# Fitting an antibody to an acidic helical face of taurine dioxygenase

This site on taurine dioxygenase from Halalkalibaculum roseum poses a problem of polar chemistry. Its helices and short tail present aspartates and glutamates among serines and glutamines, with little hydrophobic surface. Water already solvates such groups well, so a binder has to compensate for the water it displaces.

Target sequence: MLYDDAGFIKEFTDAASDSFSQFAERYEKYLLERNETEFRKAGHKIKPVALMIGVNEVVEEYEHAKKLLHNNEPDRKLRKSAEKIRNITEHVISELQDLQE

Starting antibody Fv: VH: DVQLQESGPSLVKPSQTLSLTCSVTGDSITNGRWSWIRKFPGNRLEYMGYVNSRGRAAYNPSLKSRISITRDTSKNQYYLDLNSVTTEDTATYYCANLMNDYWGQGTLVTVSA VL: DIVLTQSPATLSVTPGNSVSLSCRASQSVQRRLHWYQQKSHESPRLLIKFASYLMSGIPSRFSGSGSGTDFTLSINSVETEDFGMYFCQQSRTRIATFGGGTKLEIK

All structures and binding changes here are computed predictions, not measurements. HC and LC mark the antibody's heavy and light chains, each numbered sequentially as shown. Every candidate is built on the running best and compared with it.

## The light chain arginines and the target's tail

The first candidate, LC R31->F / LC R92->D / LC R94->H, is a far poorer predicted binder than the start. In the starting model these arginines form salt bridges with target E25, D18 and E101, respectively. The edited antibody cannot be placed reliably, so its contacts are unknown. Removing positive charge and putting an aspartate near target D18 plausibly spoils the electrostatic match, though no single edit can be blamed.

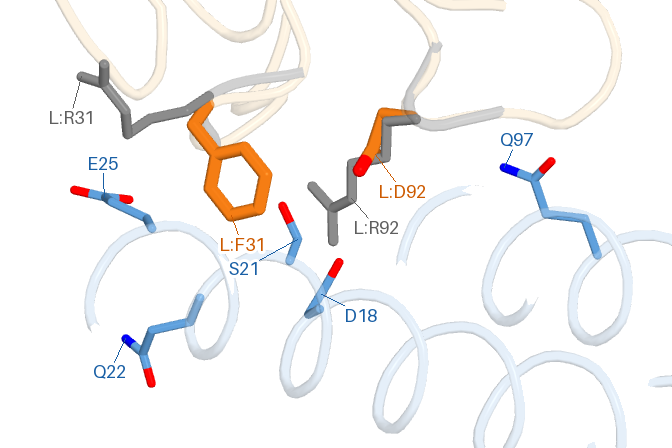
LC R31->F and LC R92->D are laid onto the earlier pose near target D18, E25 and Q97, with old side chains gray, new ones orange and target residues blue. These views use one predicted model apiece and draw its polar contacts as dashes; the text goes by what most predictions agree on, which may be fewer bonds.

With HC R56->K, predicted affinity is about the same. The arginine, in CDR-H2, has no consistent partner at this stage, while the lysine rests against target E101. Charge is conserved and the added contact brings no evident benefit, so the arginine stays.

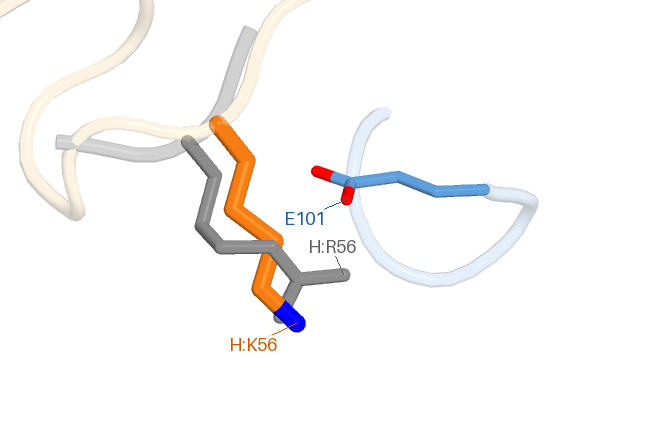
HC R56->K is shown beside target E101.

## The light chain edge and the central polar patch

LC Y53->F ranks level with the running best and is not kept. This CDR-L2 tyrosine lies against target R86 and hydrogen bonds to it. Phenylalanine gives up the bond but still covers target R86 and also meets target E28, which may make for an even trade.

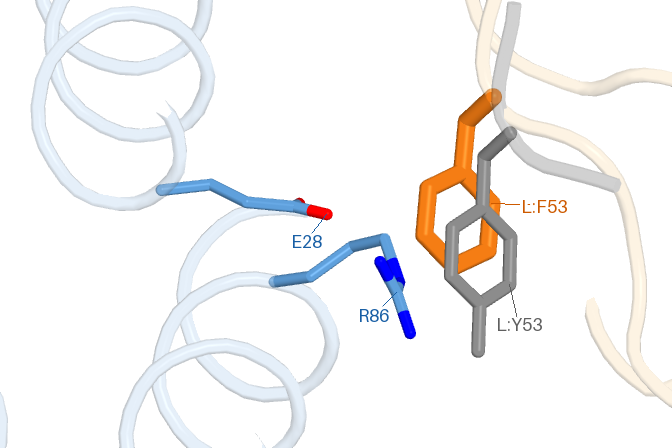
LC Y53->F is shown with target E28 and R86.

HC R33->S is expected to reduce affinity sharply. From CDR-H1, the arginine hydrogen bonds to target Q97 and the backbone of target S94, and forms a salt bridge with target D98. The serine version yields no dependable complex. Because the edit stands alone, the loss belongs to this position, and serine is probably too short to reach those partners.

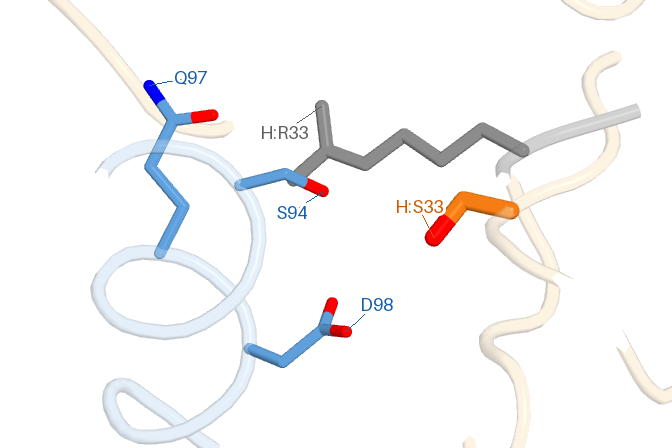
HC R33->S is shown with target S94, Q97 and D98.

## The light chain across the helices

LC R32->G / LC R92->K / LC R94->T ranks far lower, and its binding geometry is uncertain. Originally LC R32 lies against target S21 and I93, while LC R92 and LC R94 pair with target D18 and E101. Glycine removes a side chain and may loosen CDR-L1, threonine is short and neutral, and lysine keeps the charge without arginine's broad hydrogen bonding group. Any of these could contribute.

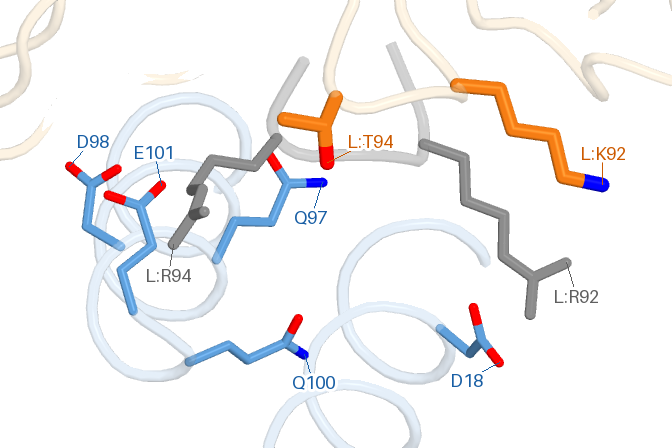
LC R94->T and LC R92->K are shown with target D18, Q97, D98, Q100 and E101.

For LC R31->N / LC K49->Y, predicted affinity is much lower. LC R31 pairs with target E25, and the framework residue LC K49 pairs with target E90. No trustworthy pose emerges, but neither neutral replacement can form a salt bridge, so lost attraction is a reasonable guess. The starting design remains the running best.

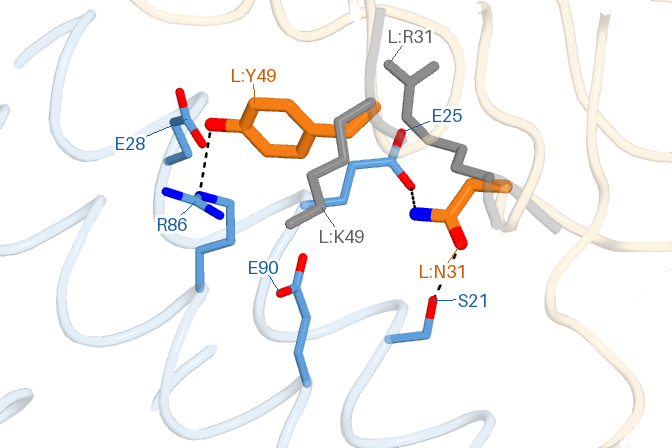
LC R31->N and LC K49->Y are shown with target S21, E25, E28, R86 and E90.

## The heavy chain loops near target H91 and D98

HC G32->D / HC N52->S is a better predicted binder and becomes the running best. The glycine has no regular contact, whereas the aspartate hydrogen bonds to target H91. In CDR-H2, serine stays against target D98 but loses the asparagine's hydrogen bond. Elsewhere, HC M99 now touches target H91, LC R32 pairs with target D18, and LC R94 bonds to the backbone of target Q100.

Histidine can donate a hydrogen bond to a carboxylate, which may be why an added acid suits this spot on an otherwise acidic face. The edits arrive together, however, so their contributions cannot be separated.

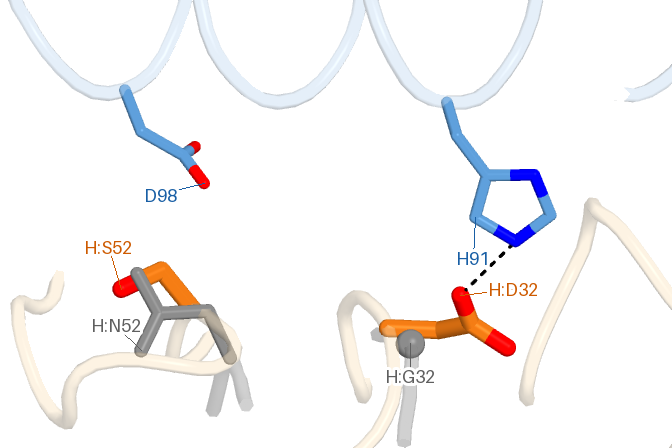
HC G32->D and HC N52->S are shown with target H91 and D98.

HC N31->R is expected to enhance affinity, and it is carried forward. Neither side chain makes a lasting contact from this CDR-H1 position, so the contacts do not explain the gain. Longer range attraction to the negatively charged target is one possibility.

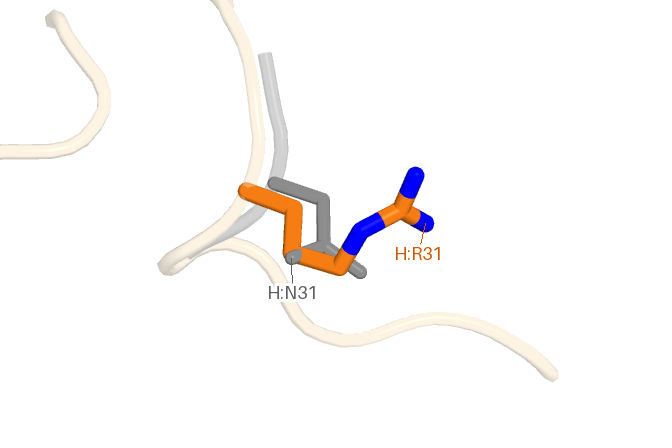
HC N31->R is shown with no target residue close enough to draw.

## Along the helix from target R86 to the tail

On this background, LC Y53->F ranks lower and is dropped. The tyrosine now leans on target R86 without a hydrogen bond, and phenylalanine keeps that contact while adding target E83. Farther away, LC R32 shifts from target S21 to I93, and HC R33 loses its packing against target Q97. The interface may be settling differently, but the local contacts offer no clear cause.

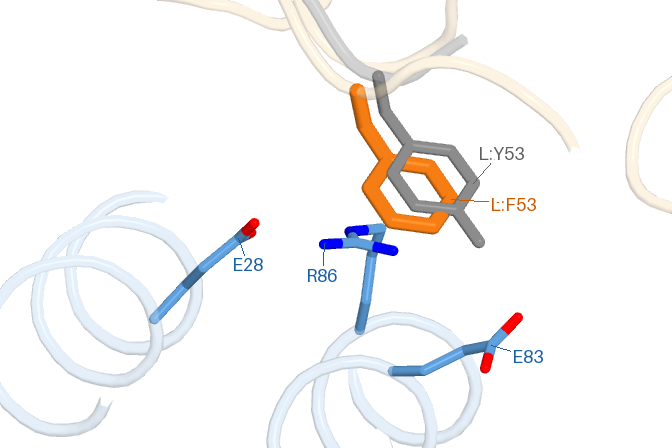
LC Y53->F is shown with target E28, E83 and R86.

HC R33->H / LC R31->K / LC R92->F gives a much poorer predicted binder. Histidine merely touches target D98, losing the arginine's salt bridge there and its hydrogen bonds to target S94 and Q97. The lysine preserves the bridge to target E25. Phenylalanine retains a backbone hydrogen bond to target Q97 but cannot pair with target D18, and LC R32 loses its bridge to that aspartate too.

New bonds from HC S52 and HC R54 to target D98 evidently do not compensate. The histidine and phenylalanine look the likelier causes, although neither is tested alone.

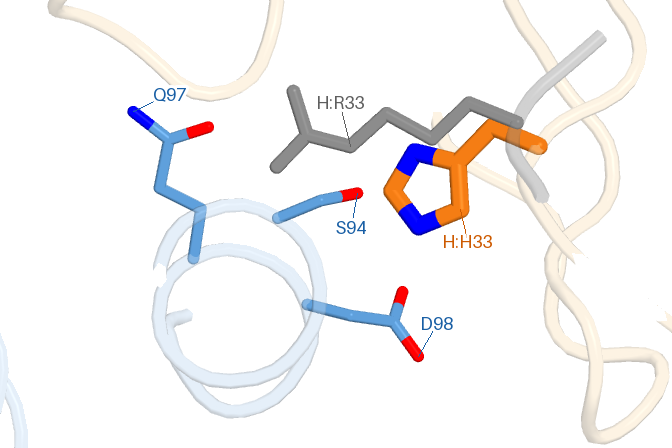
HC R33->H is shown with target S94, Q97 and D98.

With HC R56->K / HC M99->R, predicted affinity is lower. By now HC R56 bonds to the backbone of target D98 and pairs with target E101, whereas lysine only grazes target D98 and Q100. An edit that was neutral earlier therefore has more to lose. In CDR-H3, methionine covers target E90 and H91, but arginine meets only E90 and forms no salt bridge. The bond from HC D32 to target H91 also disappears. Either edit could be responsible, and placing a positive charge near an acid does not guarantee a pair.

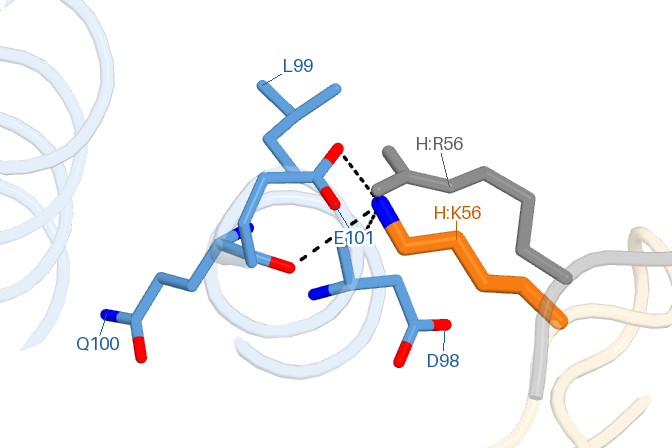
HC R56->K is shown with target D98, L99, Q100 and E101.

LC R32->S / LC Y53->F is expected to reduce affinity. Serine gives up the arginine's bridge to target D18 and its contact with target S21, and LC Q30 and LC R92 lose their interactions with target D18 as well. The aromatic ring moves from target R86 to E83. LC R32 may help seat its neighbours, but LC Y53->F is already unfavorable alone on this background, so the serine's share is unclear.

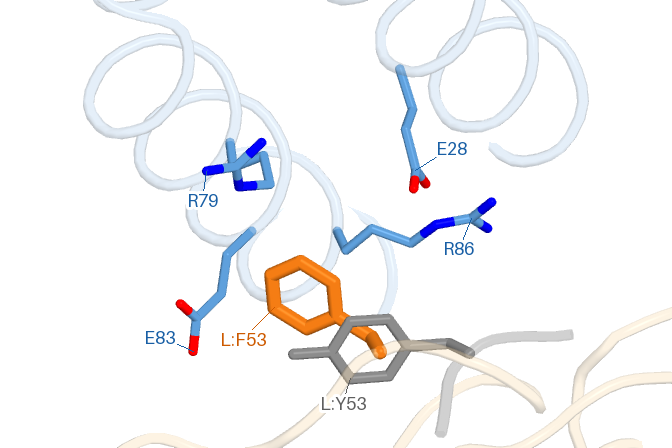
LC Y53->F is shown with target E28, R79, E83 and R86.

## The central polar patch and its light chain flanks

HC R33->Y / LC F50->R / LC R94->Q ranks far lower, with no convincing placement on the target. Tyrosine puts a rigid ring where arginine bonds to target S94 and Q97. The new arginine replaces a ring lying across target R86 and E90, and might be repelled by R86. Glutamine shortens and neutralizes a residue that bonds to the backbone of target Q100 and E101. These are only inferences from the old contacts, and the running best is unchanged.

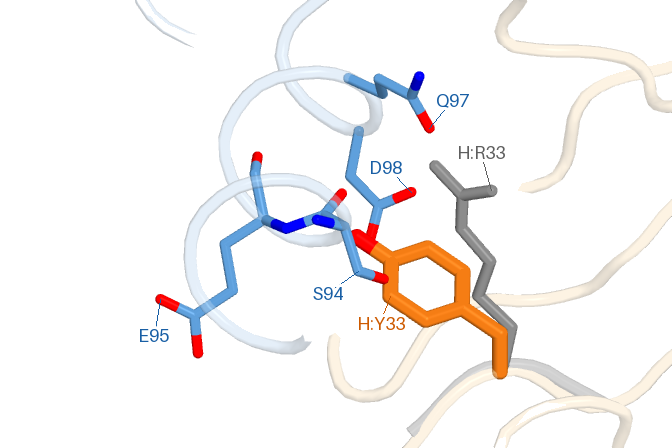
HC R33->Y is laid onto the earlier pose beside target S94, E95, Q97 and D98.

For HC R33->Q / HC Y50->N / LC T93->Y, predicted affinity is higher, and all three edits are carried forward. Glutamine still hydrogen bonds to target S94 and Q97, though the salt bridge to target D98 goes. Asparagine drops the tyrosine's hydrogen bond to target D98, but HC S52 gains one, and HC R54 and HC R56 close in on the same aspartate. In CDR-L3, threonine only brushes target Q97, while tyrosine reaches target D14.

The gain comes despite the loss of bridges from LC R31 to target E25 and from LC R32 to target D18. No single edit can take the credit. Still, comparing glutamine with serine, histidine and tyrosine suggests that HC position 33 needs flexible reach and hydrogen bonding more than charge, at least when CDR-H2 covers target D98.

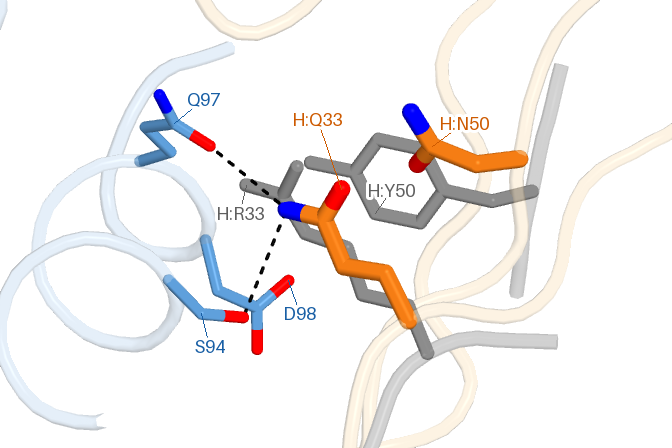
HC R33->Q and HC Y50->N are shown with target S94, Q97 and D98.

Applied to this running best, LC Y53->F makes a poorer predicted binder and is not kept. Both rings sit against target R86, so the visible changes lie elsewhere. HC Q33 loses its bond to target Q97, and LC R32 trades its bonds with target S21 and E90 for contact with target I93. Bridges return from LC R31 to target E25 and from LC K49 to target E90, apparently without offsetting this. Why the hydroxyl matters remains unexplained.

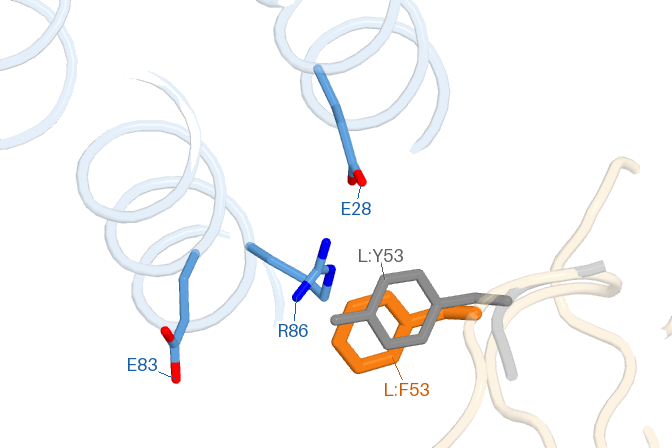
LC Y53->F is shown beside target E28, E83 and R86.

## The whole interface

The overall best carries HC N31->R / HC G32->D / HC R33->Q / HC Y50->N / HC N52->S / LC T93->Y. It ranks far higher than the start, and its interface is predicted with confidence.

Final sequence: VH: DVQLQESGPSLVKPSQTLSLTCSVTGDSITRDQWSWIRKFPGNRLEYMGNVSSRGRAAYNPSLKSRISITRDTSKNQYYLDLNSVTTEDTATYYCANLMNDYWGQGTLVTVSA VL: DIVLTQSPATLSVTPGNSVSLSCRASQSVQRRLHWYQQKSHESPRLLIKFASYLMSGIPSRFSGSGSGTDFTLSINSVETEDFGMYFCQQSRYRIATFGGGTKLEIK

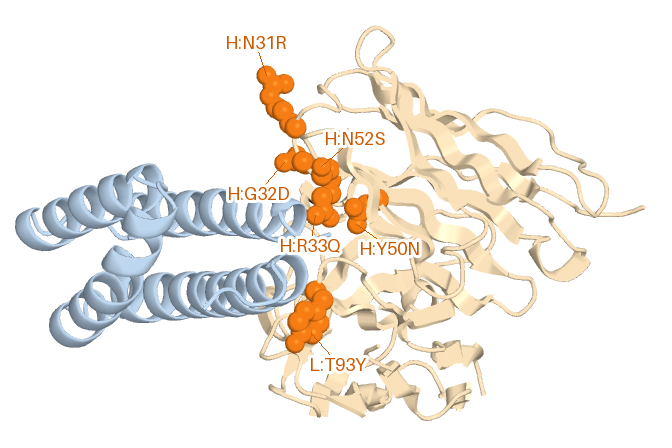
The final complex is shown with the target pale blue, the binder pale orange and the side chains that differ from the start as orange spheres.

On the heavy chain, the predictions favor a long, flexible polar side chain at position 33 that bonds to target S94 and Q97. Beside it, HC D32 and HC M99 engage target H91, while the small HC S52 and the basic HC R54 and HC R56 surround target D98. Arginine is also favored at HC position 31, even without a direct contact.

On the light chain, they favor keeping arginines at positions 31, 32, 92 and 94, which end up facing target E25, E90, D18 and D98, although these are only ever edited alongside other residues. Aromatic rings cover the flanks, with LC F50 and LC Y53 against target R86 and LC Y93 against target D14.

The predictions argue against stripping several light chain charges at once, putting a short side chain or probably a ring at HC position 33, and removing the hydroxyl of LC Y53. In these models the target prefers a broadly positive partner with well placed hydrogen bonds, and individual salt bridges can be traded so long as that wider network holds.